Side-chain variation in a minibinder against FlhE

The target is the flagellar protein FlhE from Paenalcaligenes hominis.

Target sequence: MGLVCSVYFHSAVAQQAWAFEQVSPAIYQLDQPVTQRYTSADSLQPPTRHQHFTAVMVQVSPSVGADIESFACINDTSTCLPIVGARLYTQAFNQYSAVSPILIVHKIKGWAGATPPVFIKSQLNLWWN

Starting binder sequence: DEEFESFENEKIKIFLIGVDDRYDLMIAFKESGYVDSYRLSEEEYEEVKAVVRRLQAEYAAKQ

Predicted complex (target, then binder):
Amino acid sequence: MGLVCSVYFHSAVAQQAWAFEQVSPAIYQLDQPVTQRYTSADSLQPPTRHQHFTAVMVQVSPSVGADIESFACINDTSTCLPIVGARLYTQAFNQYSAVSPILIVHKIKGWAGATPPVFIKSQLNLWWN
Amino acid sequence: DEEFESFENEKIKIFLIGVDDRYDLMIAFKESGYVDSYRLSEEEYEEVKAVVRRLQAEYAAKQ
């Protein structure tokens, strides 16, 4: 069944959502935080300030061999959740307006055979209503 | 208790996510830049998962 027949998904409920993918700047130093900012305002169907997240998912893909520490933060870096095991799915940000920016913060904790610079790809999936 | 499947070709990227009792299908269309997302029942999720896995296998066979 192809997506062209979406009208036949009678039980599916459409949601407002967006997906982002970014690659970090080059990272040359251990423990130097590198931050990337994501906002639903850049989507083609942005939320209003009265809409709230219903879920947030972040996946990080580091260079092979590098030990990384990553966090997903809401609004600024004072409120963060660790990204454990390369993927975080959370509803902990649902109290925030969906226009709130999300910051992904990375640090290299060990090179583990990687040669600097290291790049980290982040995939963000956001849902709101 | 998290399940995650994805598929990507030249035209689309599909994300299929199942966490606890929430099942979401998200499709990003590369040409238009639009994203559709659908909350699925568990039955629908299992059906879509089989389709995504078939697409993954078919694409891999072409490589």
């Amino acid at each position: 069944m192809g997506l062209v027949c979406s009208v036949y998904f009678h039980s599916a409920v459409a949601q407002q959502a967006w997906a982002f993918e970014q690659v970090s700047p080059a990272i040359y130093q251990l423990d130097q935080p590198v931050t990337q900012r994501y906002t639903s305002a850049d989507s083609l169907q942005p939320p209003t300030r009265h809409q709230h997240f219903t879920a947030v998912m972040v996946q990080v893909s580091p260079s092979v061999g590098a030990d990384i520490e990553s966090f997903a933060c809401i609004n600024d870096t004072s409120t963060c959740l660790p990204i454990v095991g390369a993927r975080l799915y959370t509803q902990a940000f649902n109290q925030y307006s969906a226009v709130s920016p999300i910051l992904i913060v990375h640090k290299i904790k060990g090179w583990a055979g990687a040669t600097p610079p290291v790049f980290i790809k982040s995939q963000l999936n956001l849902w709101w209503n | 208790d998290e399940e995650f499947e994805s598929f990507e070709n030249e035209k689309i990227k599909i994300f299929l996510i199942g966490v606890d009792d929430r099942y979401d299908l998200m499709i990003a269309f590369k040409e238009s830049g639009y994203v559709d997302s659908y909350r699925l029942s568990e039955e629908e999720y299992e059906e879509v998962k089989a389709v995504v896995r078939r697409l993954q296998a078919e694409y891999a066979a072409k490589q």

All structures and binding effects here are model predictions, and experiments might show otherwise.

The first step mutates binder residue F4→D, and computed binding goes down. In the first strand, the phenylalanine rests against target M57, Q59 and R87, whereas the aspartate variant cannot be placed reliably. A small charged group is probably a poor substitute for a ring covering methionine. The starting sequence remains the working design.

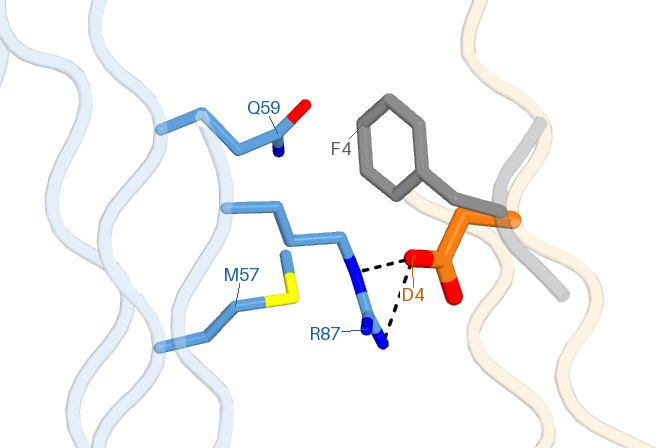
F4→D beside target M57, Q59 and R87, with the old side chain gray, the new one orange and target residues blue. Dashes in these pictures mark polar contacts in a single prediction; only those that persist from model to model count as bonds in the text.

With E44→D, in the binder's helix, computed binding goes up sharply. Glutamate touches and hydrogen-bonds to target S11. Aspartate lies against target F9 and H10, bonding to H10 and to the backbone of H10 and S11. The shorter acid seems to fit this stretch more closely, although contacts also shift elsewhere: binder S37 gains a hydrogen bond to target Q15, and binder E2 loses its salt bridge with target R87. The mutation is kept.

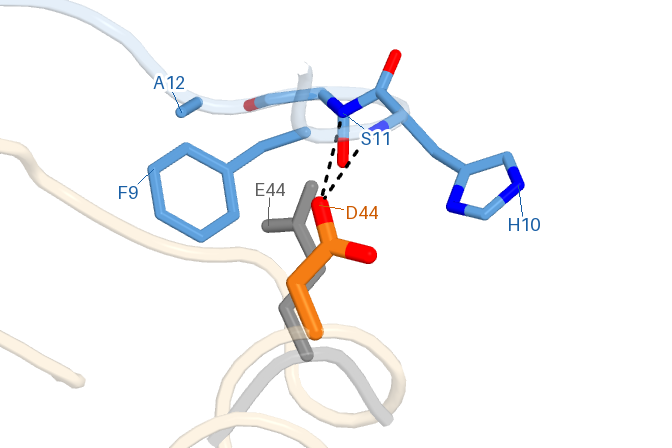
E44→D with target F9, H10, S11 and A12.

The loop mutation E31→K leaves computed binding about the same. Neither side chain touches the target steadily, which may be why reversing the charge matters little. The working design stays as it is.

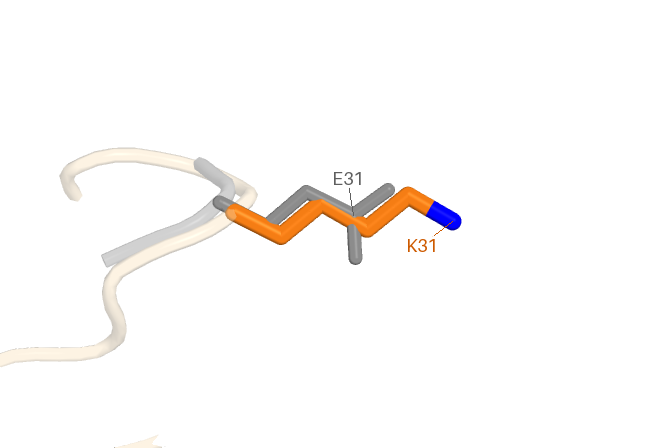
E31→K, with no target residue near enough to draw.

R22→I, in the binder's third strand, sends computed binding far down. Arginine leans on target T54 and hydrogen-bonds to it, backbone included, while the isoleucine variant has no dependable pose. A branched hydrocarbon may be ill suited to this polar spot, and it is set aside.

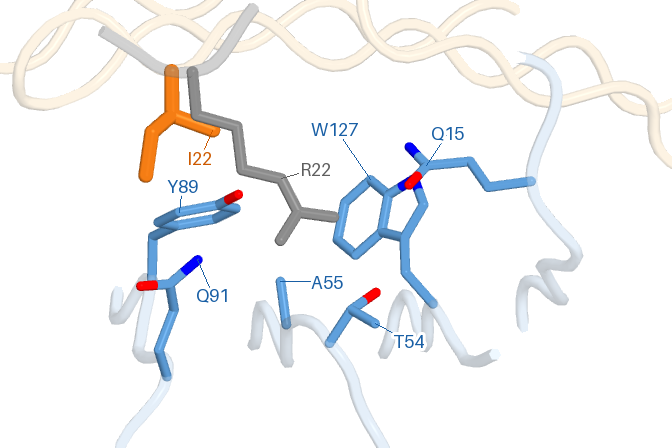
R22→I near target Q15, T54, Y89 and Q91.

When the same position takes R22→K, computed binding goes up. Lysine gives up the bonds to target T54 and only grazes target Y89 and Q91, so those bonds appear dispensable. Meanwhile, binder Y38 and R39 gain backbone hydrogen bonds to target Q15. A long, flexible, positive side chain, which isoleucine lacks, may be what counts here. K22 joins the working design.

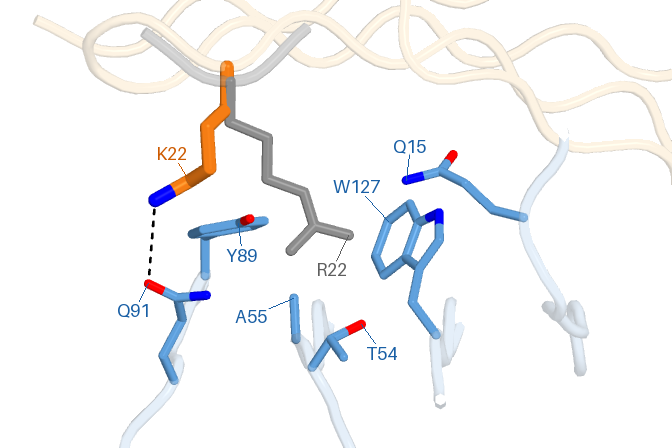
R22→K near target Q15, T54, Y89 and Q91.

The next step combines I17→T, Y34→R and Y59→E, and computed binding goes down steeply. Beforehand, I17 in the binder's second strand nestles among target M57, Y89 and W127, Y34 in its fourth strand meets target L44, and Y59 in its helix has no lasting contact. The variant's placement is uncertain. Putting polar threonine in a hydrophobic patch is a plausible cause, but the effects cannot be separated, and the set is dropped.

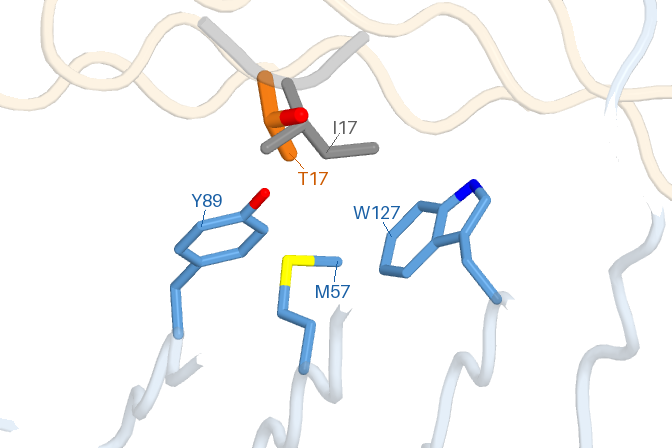
I17→T with target M57, Y89 and W127.

After F15→L, in the second strand, computed binding goes down by a wide margin. The ring spans target A19, Q123 and N125, whereas leucine keeps N125 and turns to M57. Binder K13 also loses its salt bridge with target E21. A branched side chain perhaps fits this strand surface less well than a flat ring. F15 stays.

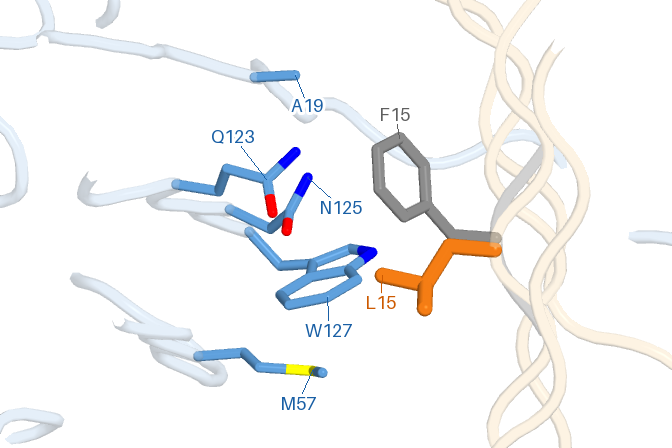
F15→L with target A19, M57, Q123 and N125.

G33→V, in the fourth strand, takes computed binding down heavily. Glycine only brushes target W18 and L44. Valine presses on W18, while binder L25 loses contact with target F9. The added bulk may nudge the binder out of position, or the backbone may need glycine's flexibility. The working design keeps G33.

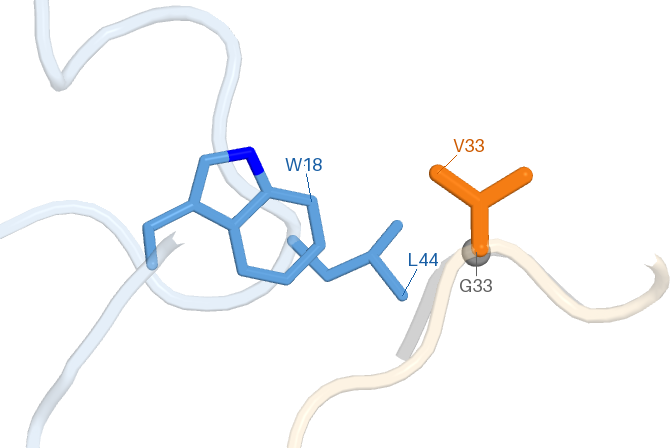
G33→V beside target W18 and L44.

With F15→Q, computed binding is essentially unchanged. The ring's packing gives way to a hydrogen bond with target N125, and binder K13 loses its bond to target Q123. Unlike leucine, the glutamine amide may offer enough polar bonding to make up for the missing ring. It is not carried forward.

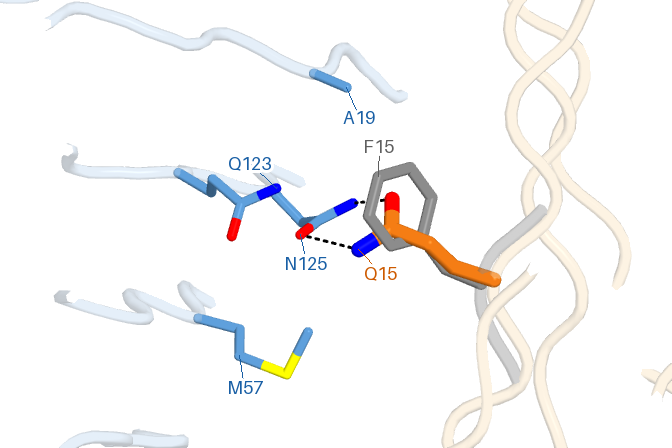
F15→Q with target A19, M57, Q123 and N125.

F15→W, M26→I and Y38→D are made together, and computed binding goes far down. In the working design, F15 covers target A19, Q123 and N125, and third-strand M26 lies against target W18, N125 and W127. Fourth-strand Y38 covers target A12 and A14 and has a backbone hydrogen bond to target Q15. No trustworthy pose emerges for the variant. Each mutation could disturb packing, so none can be singled out, and none is kept.

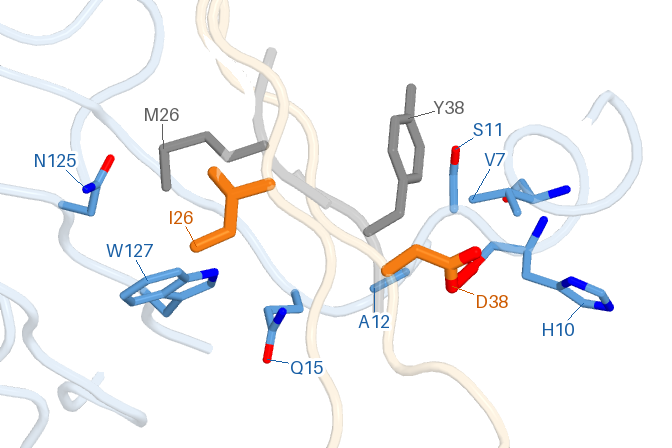
Y38→D and M26→I, with target residues including A12, Q15, N125 and W127.

Combining A28→V, E31→K and Y34→R moves computed binding up. In the third strand, valine just reaches target A19, where alanine has no steady contact. Binder K31 remains free of lasting contacts, and binder R34 only skims target L44, on which tyrosine rested. These contacts do not explain the gain. E31→K alone made little difference earlier, and neither other mutation is isolated. All three enter the working design.

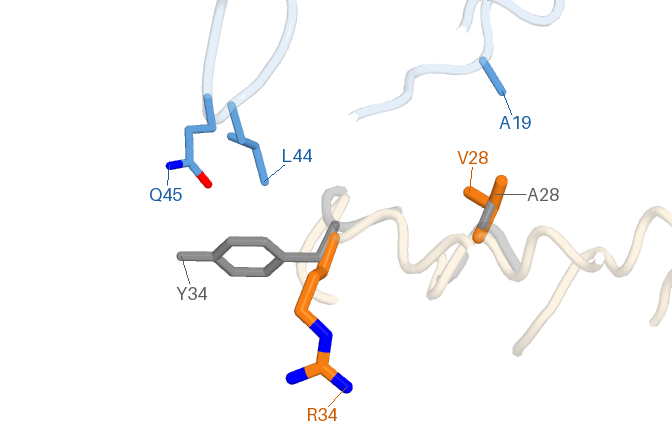
Y34→R and A28→V with target A19, L44 and Q45.

D24→N, in the third strand, brings computed binding down sharply. Asparagine preserves the hydrogen bond to target Q15 and adds packing on target W127. Nearby, binder I17 gains contact with target N125 as binder F15 loses it, and binder M26 parts from target W18. This rearrangement or the lost negative charge may be responsible, since the residue's own contacts show no obvious penalty. D24 is retained.

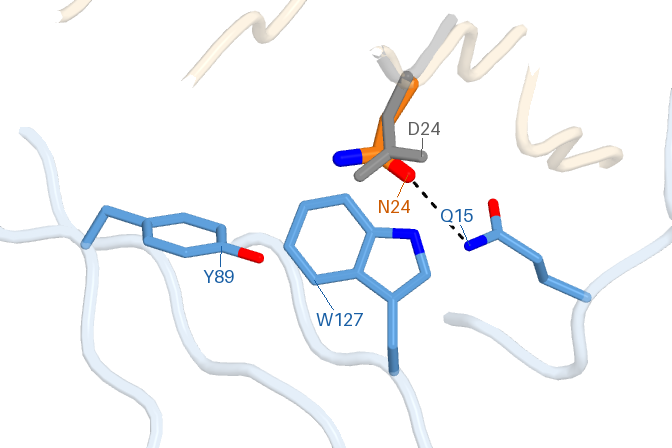
D24→N with target Q15, Y89 and W127.

Under K13→N, in the second strand, computed binding holds roughly level. Lysine forms a salt bridge with target E21 and a hydrogen bond to target Q123, while asparagine scarcely reaches Q123. These polar links apparently add little, perhaps because water competes for them. The working design is unaltered.

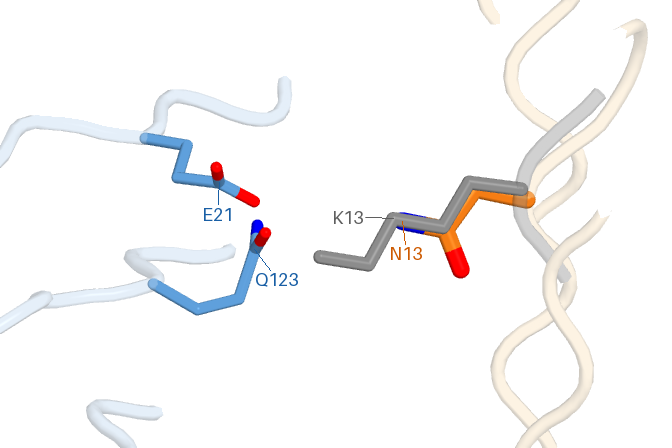
K13→N beside target E21 and Q123.

The fourth-strand mutation R39→M makes computed binding go down. Methionine maintains the backbone pairing with target V13 and lies against both V13 and target Q15, but the backbone hydrogen bond to Q15 disappears. The extra nonpolar contact seems not to repay that loss, and R39 stays.

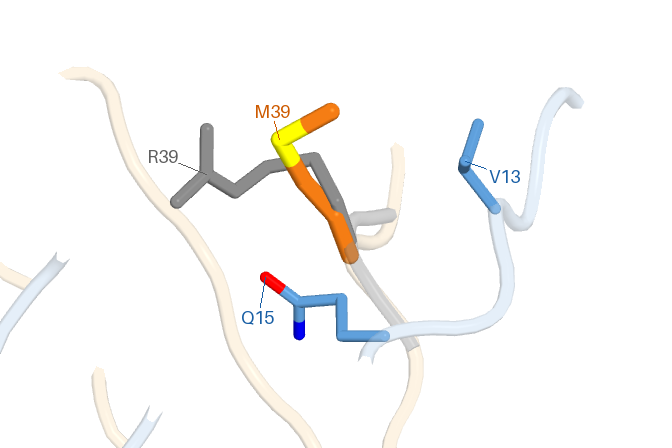
R39→M with target V13 and Q15.

G18→A, in the second strand, produces no real change in computed binding. Neither residue engages the target steadily, and there appears to be room for the added methyl group. The mutation is not adopted.

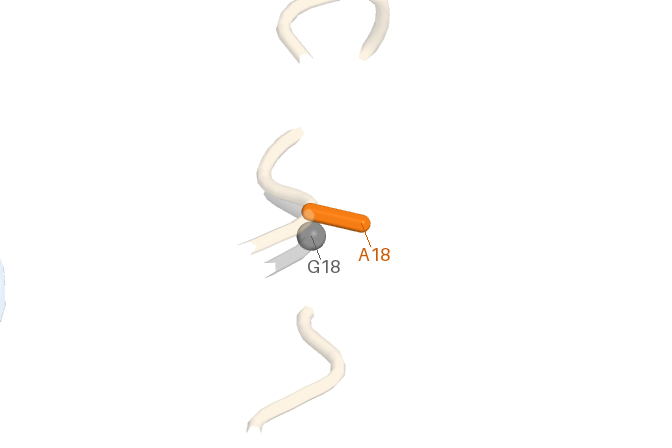
G18→A, with no target residue close enough to show.

With F15→I, computed binding goes down greatly. Isoleucine trades the ring's contacts with target Q123 and N125 for target M57. Binder K13 loses its links to target E21 and Q123, and binder M26 leaves target W18. Because K13→N is tolerated, the lysine's losses are unlikely to be the whole explanation. Leucine and isoleucine both shift toward M57, suggesting that branched hydrocarbons settle poorly where phenylalanine and glutamine fit. F15 is kept.

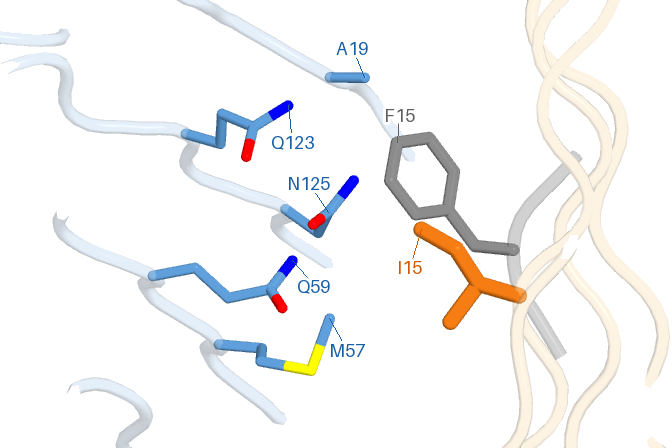
F15→I with target M57, Q123 and N125 among the residues drawn.

The best design overall carries R22→K, A28→V, E31→K, Y34→R and E44→D. Its computed binding is far above that of the start, and its interface is predicted with confidence.

Final binder sequence: DEEFESFENEKIKIFLIGVDDKYDLMIVFKKSGRVDSYRLSEEDYEEVKAVVRRLQAEYAAKQ

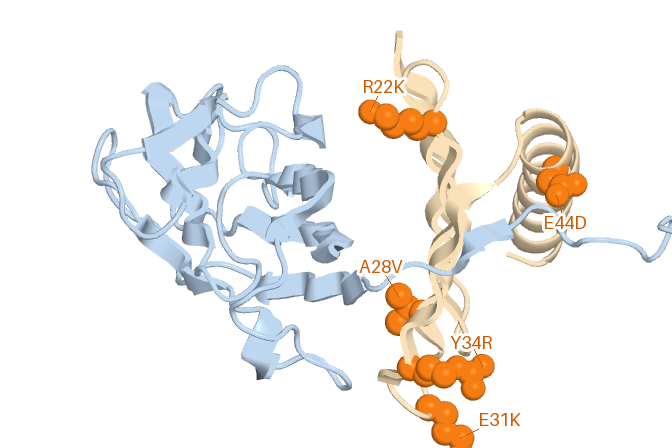
The final complex, with the target pale blue, the binder pale orange and side chains that differ from the start as orange spheres.

The predictions favor a binder that covers the target's strands with hydrophobic side chains: F4 on target M57 and R87, I17 on target M57, Y89 and W127, and M26 on target W18, N125 and W127, although I17 and M26 are varied only in combination with other positions. Binder position 15 suits phenylalanine or glutamine facing target N125. Alongside this patch, binder S37 to R39 form backbone hydrogen bonds with target V13 and Q15, with arginine preferred to methionine at 39. Elsewhere in the binder, the favored residues are aspartate at 44 by the backbone of target S11, aspartate at 24 by target Q15, and lysine at 22, which bonds to target Q91 in the final model. V28, K31 and R34 are favored as a set.

The predictions argue against aspartate at binder position 4, leucine or isoleucine at 15, isoleucine at 22, asparagine at 24 and valine in place of glycine at 33. They are largely indifferent to the single mutations tried at 13, 18 and 31.